User: The target is a T9SS type A sorting domain-containing protein from an unclassified Flavobacterium.

Target sequence: KVCSLTVPGLAKEQTITKNIVDFKAVAYPNPFAENFKLDVNTSSEEVIKVSVYDMIGKQVEQRQINVSDVASFEVGSGYPSGVYNVIVTQGENTQTLRVIKR

Starting antibody Fv, numbered sequentially along each chain: VH: QVQLQQSGAELARPGASVKLSCKASGYTDTDYIMQWLKQRPGQGLEWIGAIDMEFGESKFTQKFKDKATLTADKSSTTAYMQLSSLASEDSAVYYCAREDYTTQTLDYWGQGTTLTVSS VL: QAVVTQESALTTSPGETVTLTCRSSTGAVIKGGIINWVQEKPDHLFTGLIGGTYNRVPGVPARFSGSLIGDKAALIITGAQTEDEAIYFCALQLLATAVFGGGTKLTVL

The two are predicted to dock like this:
């Protein structure tokens, strides 16, 4: 090769991986009265783990959901009023949301 | 629009207790969490704890769980922090800061209250 | 336990872009940590700038933005101004972790 670069096929992994969308989760409604839902923007098909903690750090719920099931996911029914931390994990991506039950 | 007005400077002796206040005034339209912080001379900021102003639930860092008590009076929009068993290391400036729980920002800060513990 | 590390000092010039970084010893910054950036000006005047890693506090100039770069949180000041000379703290909270970094003194010459 004139420019000492690797053959064209060697750049294959870089191009494909650049189409991965940033991981972002949003909980709604917030505050919530009955339950809340998640909107998760992701291009990964890995299972989404949702762990809910109360303000003092006690885990109150843990769910695992498939990406295809996010639209029907609901959580928070029967929780006492208060502040909760919701840790949403997919593979190595993690985001913490703060939600309020009223 | 929101202002956080903290109580005035305190001078205390070792072993005493003090109750500091942080009053929110101006228009506010949302639920919020009040954070409390400590800054000793020449040092950075240190988290103490937080209180949910609507429901009164509070949380503390391990260092402060036996030192501080947080309470809230929703009707006057005032948060309180009581520090007990005062010692020289409790001399510091104490701040309250409001957290907007949806954006997770510390959007408004009090002016600080200076506590001096000396014998 | 967890340590949050920031540059001790940075120098920039008016109009330049400067990036302040924030890294935790536990990796919590990229593992769901709630990141706040706070500005301290003379006479202990504290102003929140960014929370939730990305969210600008209302009224904060648009030249301030938050992001993640590698394993660090970043405060980016695009087109620094002389009034931006201040100390900038990174604050990290995740479950049992609640800590401030030591602060970065930004000088604008």
């Amino acid at each position: 090769k004139v420019c000492s670069l690797t053959v064209p096929g060697l750049a294959k992994e870089q191009t494909i991986t650049k189409n991965i969308v940033d991981f972002k989760a949003v909980a709604y409604p917030n505050p919530f009265a009955e339950n809340f839902k998640l909107d998760v923007n992701t291009s990964s098909e890995e299972v989404i783990k949702v762990s809910v903690y109360d303000m003092i750090g006690k885990q109150v719920e843990q769910r695992q959901i498939n990406v295809s099931d996010v639209a029907s996911f609901e959580v928070g029914s029967g929780y006492p009023s208060g502040v909760y931390n919701v840790i949403v994990t997919q593979g190595e991506n993690t985001q913490t949301l703060r939600v309020i039950k009223r | 629009q929101v202002q956080l007005q903290q109580s005035g400077a305190e001078l205390a002796r070792p072993g005493a207790s003090v109750k500091l206040s942080c009053k929110a005034s101006g228009y506010t339209d949302t639920d919020y969490i009040m954070q409390w912080l400590k800054q000793r001379p020449g040092q950075g900021l240190e988290w103490i704890g937080a209180i949910d102003m609507e429901f009164g639930e509070s949380k503390f860092t391990q260092k402060f769980k036996d030192k501080a008590t947080l309470t809230a009076d929703k009707s006057s929009t005032t948060a309180y922090m009581q520090l007990s068993s005062l010692a020289s290391e409790d001399s510091a400036v104490y701040y309250c800061a409001r957290e907007d729980y949806t954006t997770q920002t510390l959007d408004y800060w009090g002016q600080g209250t200076t506590l001096t513990v000396s014998s | 336990q967890a340590v949050v590390t920031q540059e001790s000092a940075l120098t920039t010039s008016p109009g330049e872009t400067v990036t302040l970084t924030c890294r935790s010893s536990t990796g919590a910054v990229i593992k769901g940590g709630i990141i706040n950036w706070v500005q301290e000006k003379p006479d202990h005047l504290f102003t929140g700038l960014i929370g939730g890693t990305y969210n600008r506090v209302p009224g904060v100039p648009a030249r301030f933005s938050g992001s993640l770069i590698g394993d660090k949180a970043a405060l980016i000041i695009t087109g620094a101004q002389t009034e931006d000379e201040a100390i900038y703290f990174c604050a990290l909270q995740l479950l049992a972790t609640a800590v401030f970094g030591g602060g970065t003194k930004l000088t604008v010459l």

All structures and changes in binding here are computed, not measured.

Is binding gained or reduced with VL Tyr54Ser + VL Ala96Gly?

Expert: Reduced, in the prediction. Neither original residue holds a steady contact with the target, and the variant cannot be placed reliably, so contacts don't explain the loss. The starting design remains the template.

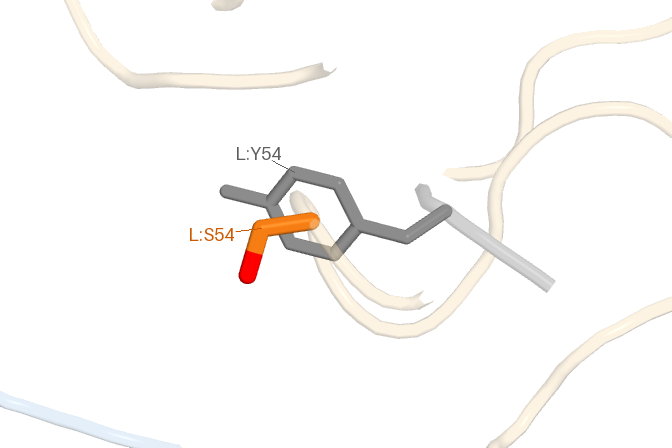
VL Tyr54Ser, with no target residue near enough to draw; close-ups show old side chains gray, new ones orange and target residues blue. Only one of the repeated predictions is pictured each time, with dashes for its possible hydrogen bonds; the text goes by what most predictions agree on, which may be fewer bonds.

User: Is binding better after VH Gln104Gly, or not?

Expert: Not. It's predicted to be worse. VH Gln104, in CDR-H3, hydrogen-bonds to the backbone of target Thr96. Glycine has no side chain to do this and may loosen the loop, which could explain why the docking becomes uncertain.

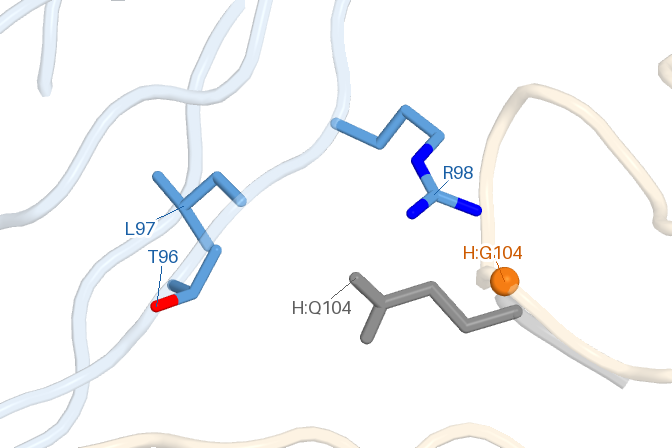
VH Gln104Gly on the template's pose, with target Thr96, Leu97 and Arg98.

User: Verdict on VH Gln104Asn + VL Ala96Gly?

Expert: Detrimental, as modelled. Asparagine keeps the amide but is a carbon shorter, so it may not reach the target's Thr96 backbone. With two substitutions and no trustworthy pose, that is only a guess.

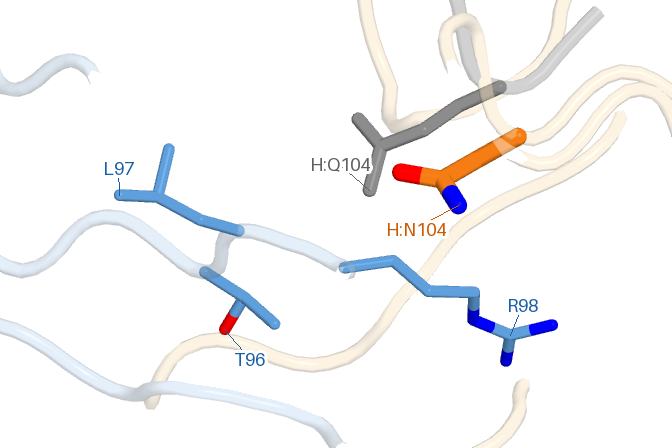
VH Gln104Asn beside target Thr96, Leu97 and Arg98.

User: Predict the outcome of VH Asp52Ala + VH Tyr101Leu on complex formation.

Expert: Complex formation is predicted to be favoured, and this becomes the template. In CDR-H2, VH Asp52 rests against target Val83, which alanine only grazes. In CDR-H3, VH Tyr101 spans target Asn30, Pro31, Arg98 and Ile100, while leucine keeps just Ile100.

The binder shifts: VH Asp31 meets target Pro31, VH Phe55 meets Ile100, and VH Glu57 hydrogen-bonds to the Val83 backbone. Removing a charge and some bulk may suit this hydrophobic patch, though neither substitution is tested alone.

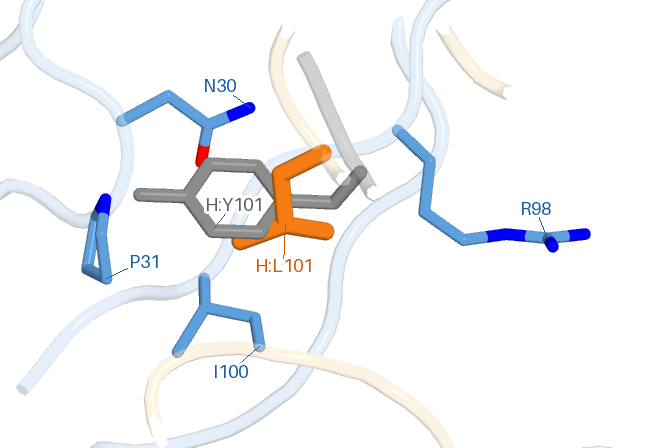
VH Tyr101Leu with target Asn30, Pro31, Arg98 and Ile100, the old binder overlaid on the new pose.

User: What is the net effect on binding when the template takes VH Ala52Met + VL Leu95Phe?

Expert: A predicted net loss. Methionine lies against target Val83 and Ile100. In CDR-L3, phenylalanine keeps leucine's contacts with target Tyr53 and Ile87 but trades Asn85 for Gly57. The pose moves, so the extra bulk may displace a better fit.

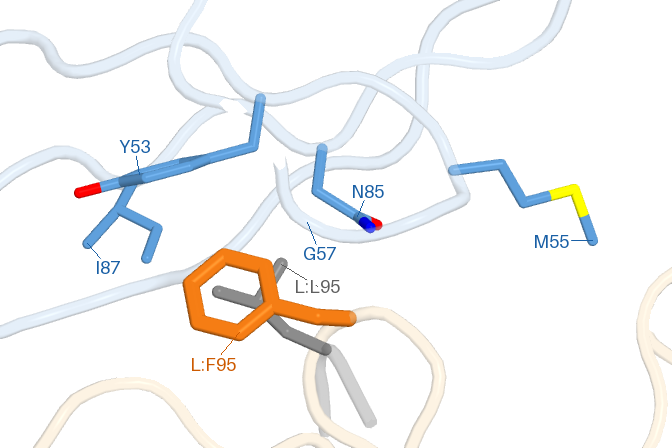
VL Leu95Phe among target Tyr53, Met55, Gly57, Asn85 and Ile87.

User: Is binding gained or reduced with VH Glu54Asp + VL Ile34Phe?

Expert: Neither; it's predicted to be about unchanged, so the template stays. Aspartate preserves the salt bridge to target Arg102, and phenylalanine covers target Thr96 and Arg98 as isoleucine does. A shift adds packing at target Thr94 and Leu97 but breaks hydrogen bonds from VL Gly32 to Thr96 and VL Gln93 to Arg98, perhaps an even trade.

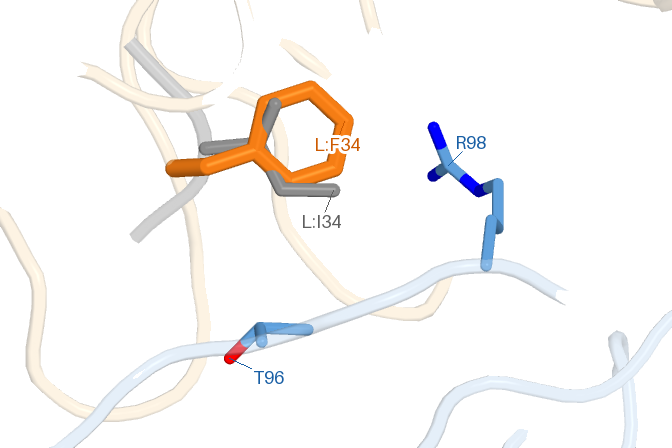
VL Ile34Phe beside target Thr96 and Arg98.

User: Is binding better after VH Glu99Ser + VL Ile34Met, or not?

Expert: Not. It's predicted to be far worse, with no dependable pose. VH Glu99, in CDR-H3, forms a salt bridge with target Arg98, which short, neutral serine cannot replace. That is the likelier cause, but VL Ile34 also touches that arginine, and flexible methionine may contribute.

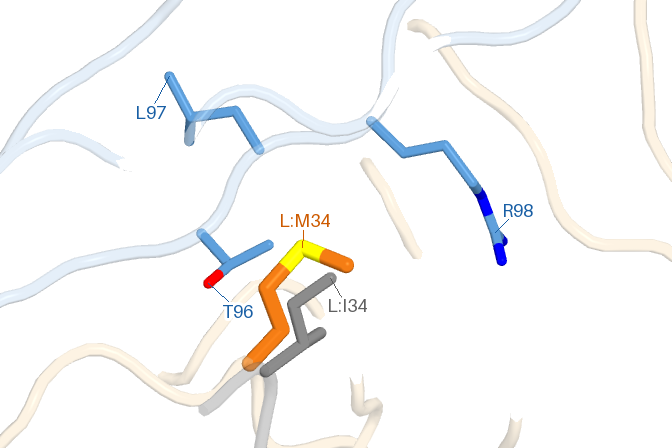
VL Ile34Met with target Thr96, Leu97 and Arg98.

User: Verdict on VH Ser58Thr?

Expert: Neutral in the prediction, and not kept. Either residue at this CDR-H2 position only brushes target Met55. A shift brings VH Glu57 against target Gly82, to no clear benefit.

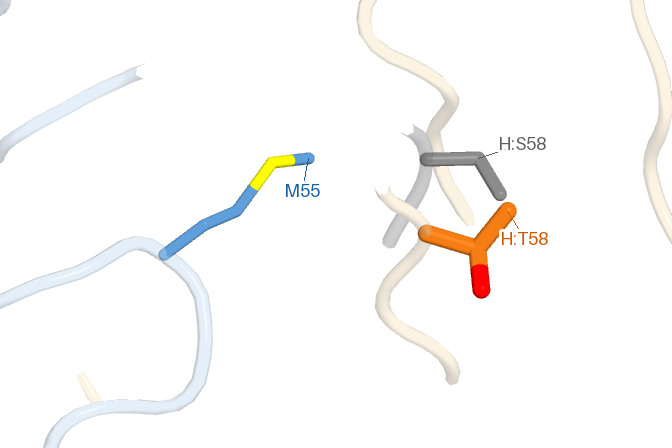
VH Ser58Thr near target Met55.

User: Predict the outcome of VH Phe55Val + VL Gly32Ile on complex formation.

Expert: Complex formation is predicted to be strongly favoured, giving a new template. In CDR-H2, valine retains phenylalanine's contacts with target Gly82 and Ile100 and releases Ser81. In CDR-L1, isoleucine keeps one of glycine's two backbone hydrogen bonds to target Thr96 and adds packing against Ile87 and Thr94.

As the pose adjusts, VH Glu57 reaches target Gly82, while VH Ile33 eases off Arg98 and VL Leu95 off Ile87. Trimming one side and adding hydrophobic surface on the other plausibly improves the fit, but the credit can't be divided.

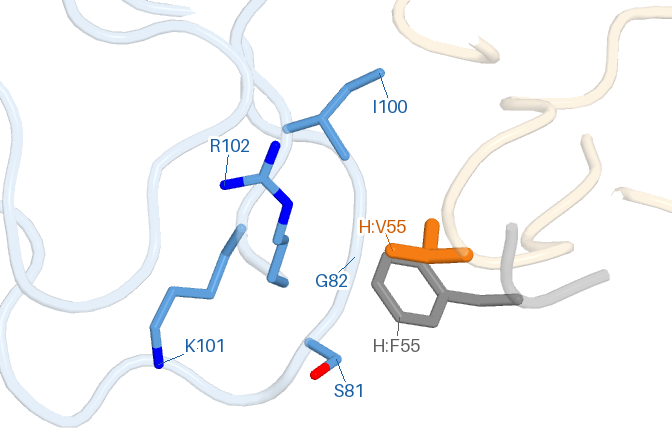
VH Phe55Val with target Ser81, Gly82, Ile100, Lys101 and Arg102.

User: What is the net effect on binding of VH Asp31Ile + VH Ala52Arg?

Expert: A net loss is expected. In CDR-H1, isoleucine gives up aspartate's contact with target Pro31. Arginine lies against target Val83 instead of Ile100, where alanine now sits, and the binder docks differently. As with methionine, a long side chain at VH 52 may crowd the site, though both were paired with another substitution.

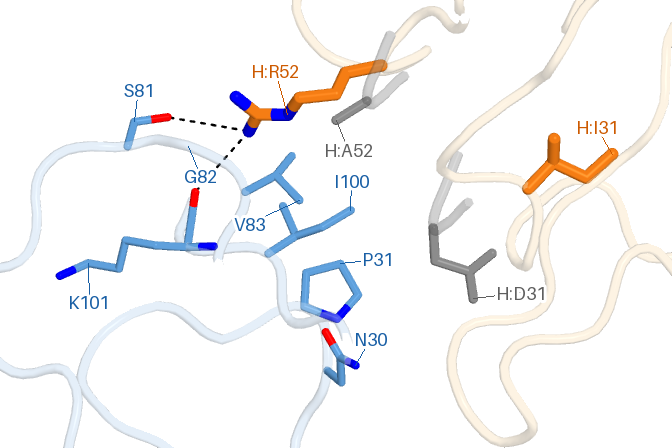
VH Ala52Arg and VH Asp31Ile, with target residues including Pro31, Val83 and Ile100.

User: Is binding gained or reduced with VL Asn55Gly + VL Leu95Ile?

Expert: Neither; the computed binding hardly moves, and the template stands. VL 55, in CDR-L2, has no lasting target contact either way. Isoleucine keeps leucine's contacts with target Tyr53 and Asn85, adding Ile87 and a backbone hydrogen bond to Asn85. The two similarly sized aliphatic residues seem to serve equally well.

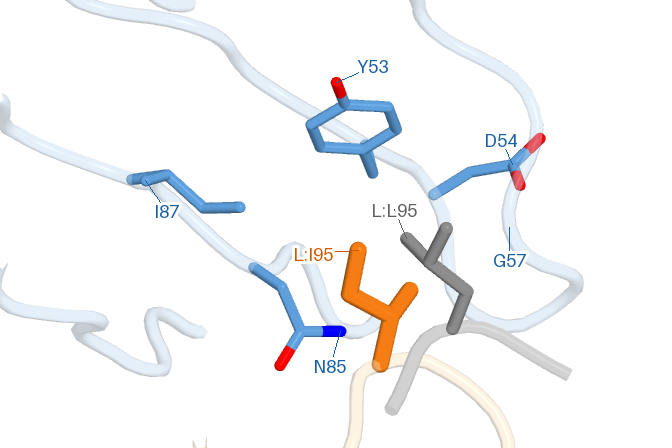
VL Leu95Ile with target Tyr53, Asp54, Gly57, Asn85 and Ile87.

User: Is binding better after VL Ala96Gly alone, or not?

Expert: Better, yes, by prediction, and it joins the template. Alanine makes no steady contact, whereas glycine lightly touches target Asn85 and Arg98. VL Gln93 gains packing against Arg98 and VH Lys59 hydrogen-bonds to the target's Met55 backbone, although VL Ile32 leaves Thr94.

Losing the methyl may let CDR-L3 settle closer. The earlier losses involving this substitution could reflect its partners or the older template.

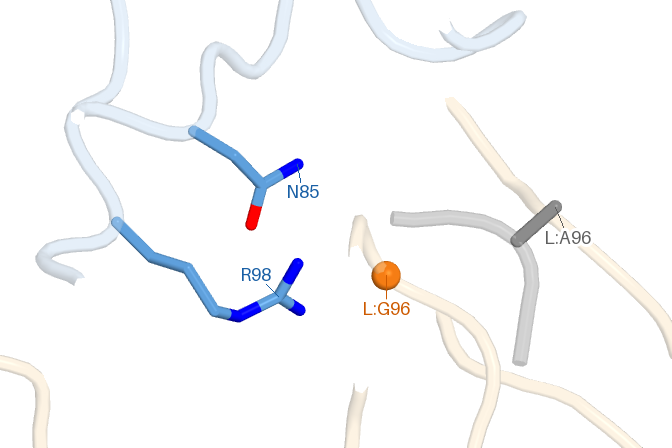
VL Ala96Gly with target Asn85 and Arg98, the old binder overlaid on the new pose.

User: Verdict on VH Gln104Asn + VL Gln93Asp?

Expert: Neutral, as modelled, so neither is kept. Asparagine loses the hydrogen bond to the target's Thr96 backbone, while aspartate, in CDR-L3, turns a hydrogen bond with target Arg98 into a salt bridge. VH Ile33 and VH Leu101 close on that arginine as VL Ile34 withdraws. The gains and losses may cancel.

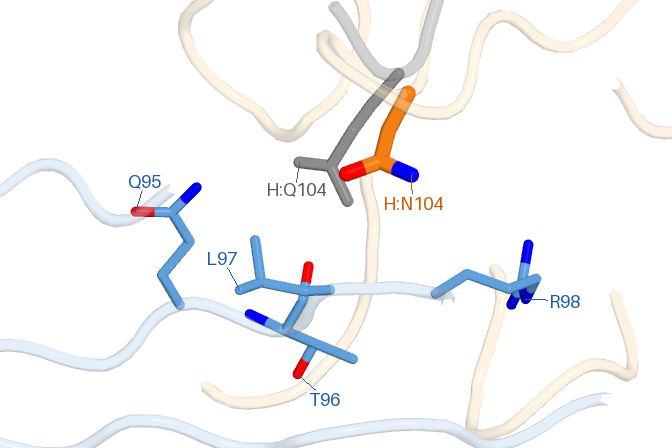
VH Gln104Asn with target Gln95, Thr96, Leu97 and Arg98.

User: Predict the outcome of VH Ser58Thr on the current template.

Expert: It is predicted to leave complex formation essentially unaffected. Both residues again just skim target Met55, so the added methyl seems to have little to do. Serine stays.

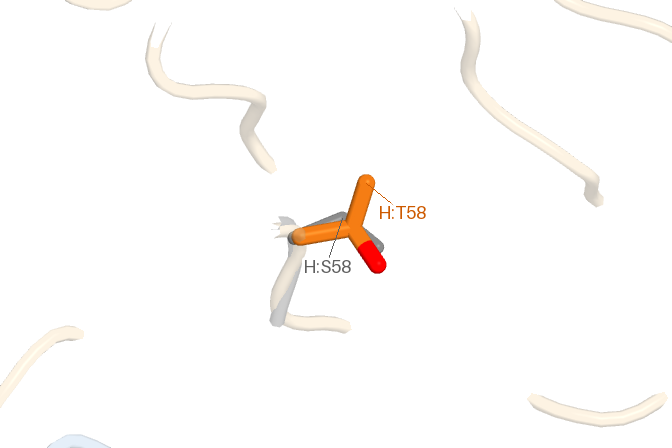
VH Ser58Thr, with no target residue close enough to draw.

User: What is the net effect on binding of VH Ser58Thr + VL Leu94Phe?

Expert: No net effect is predicted, and the template is unchanged. Threonine remains marginal to target Met55, and neither leucine nor phenylalanine at VL 94, in CDR-L3, engages the target steadily. VL Ile32 regains target Thr94 without evident benefit.

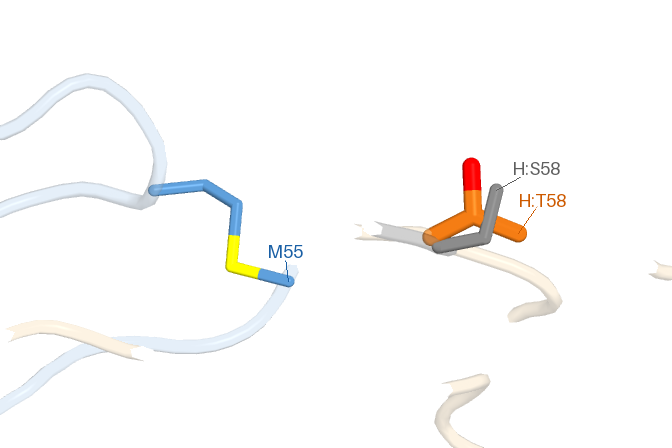
VH Ser58Thr near target Met55, the old binder overlaid on the new pose.

User: Is binding gained or reduced with VH Ile33Thr?

Expert: Sharply reduced, in the prediction. This CDR-H1 isoleucine lightly touches target Val83, Arg98 and Ile100; threonine reaches only Arg98. Packing of VL Gln93 against Arg98 and VL Leu95 against target Tyr53 disappears, despite new contacts at Val83 and Thr94 from other residues. The loss is large for such light contacts, suggesting that isoleucine fills hydrophobic space and supports neighbouring loops, which smaller, polar threonine does poorly.

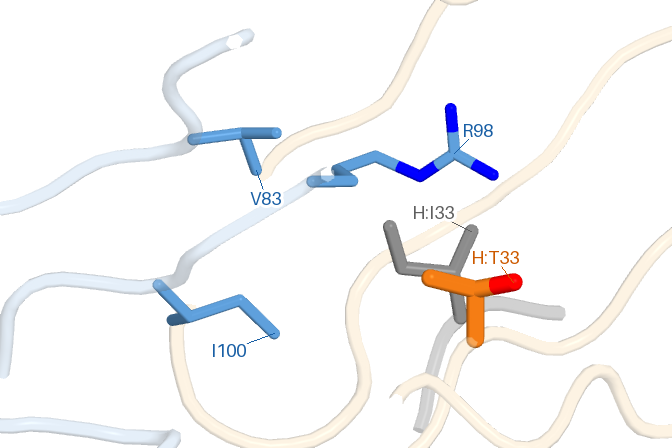
VH Ile33Thr with target Val83, Arg98 and Ile100.

User: Which design is best overall?

Expert: The one carrying VH Asp52Ala + VH Phe55Val + VH Tyr101Leu + VL Gly32Ile + VL Ala96Gly. It is predicted to bind far better than the starting design, with a confidently modelled interface.

Its sequence: VH: QVQLQQSGAELARPGASVKLSCKASGYTDTDYIMQWLKQRPGQGLEWIGAIAMEVGESKFTQKFKDKATLTADKSSTTAYMQLSSLASEDSAVYYCAREDLTTQTLDYWGQGTTLTVSS VL: QAVVTQESALTTSPGETVTLTCRSSTGAVIKIGIINWVQEKPDHLFTGLIGGTYNRVPGVPARFSGSLIGDKAALIITGAQTEDEAIYFCALQLLGTAVFGGGTKLTVL

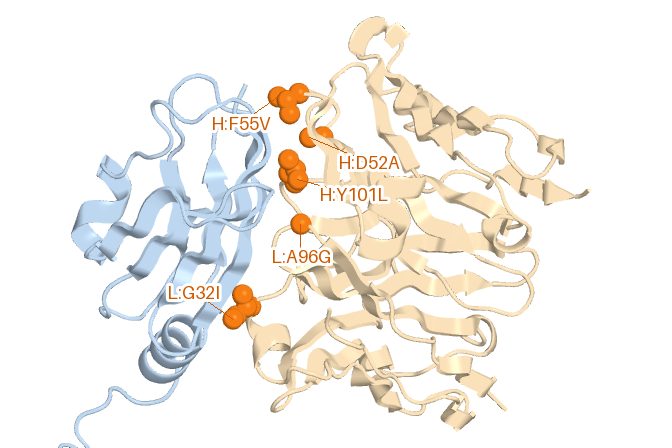
The final complex, target pale blue and binder pale orange, with side chains that differ from the start as orange spheres.

User: What does this target want from a binder?

Expert: The predictions favour small or aliphatic side chains around target Gly82, Val83 and Ile100: VH Ile33, Ala52, Val55 and Leu101. They also favour acidic partners for the target's arginines, with VH Glu99 at Arg98, supported by VL Gln93, and glutamate or aspartate at VH 54 for Arg102.

Hydrogen bonds to the target's backbone recur, from VH Gln104 to Thr96, VH Glu57 to Val83 and VH Lys59 to Met55. On the light chain, the models favour Ile32 and a hydrophobic residue at 34 beside target Thr96, leucine or isoleucine at 95 against target Tyr53 and Asn85, and glycine at 96 in this setting.

They argue against threonine at VH 33 and glycine at VH 104. Less certainly, since these came in pairs, they disfavour losing the VH 99 charge, long side chains at VH 52 and phenylalanine at VL 95. The substitutions tried at VH 58 and VL 94 offer no predicted gain.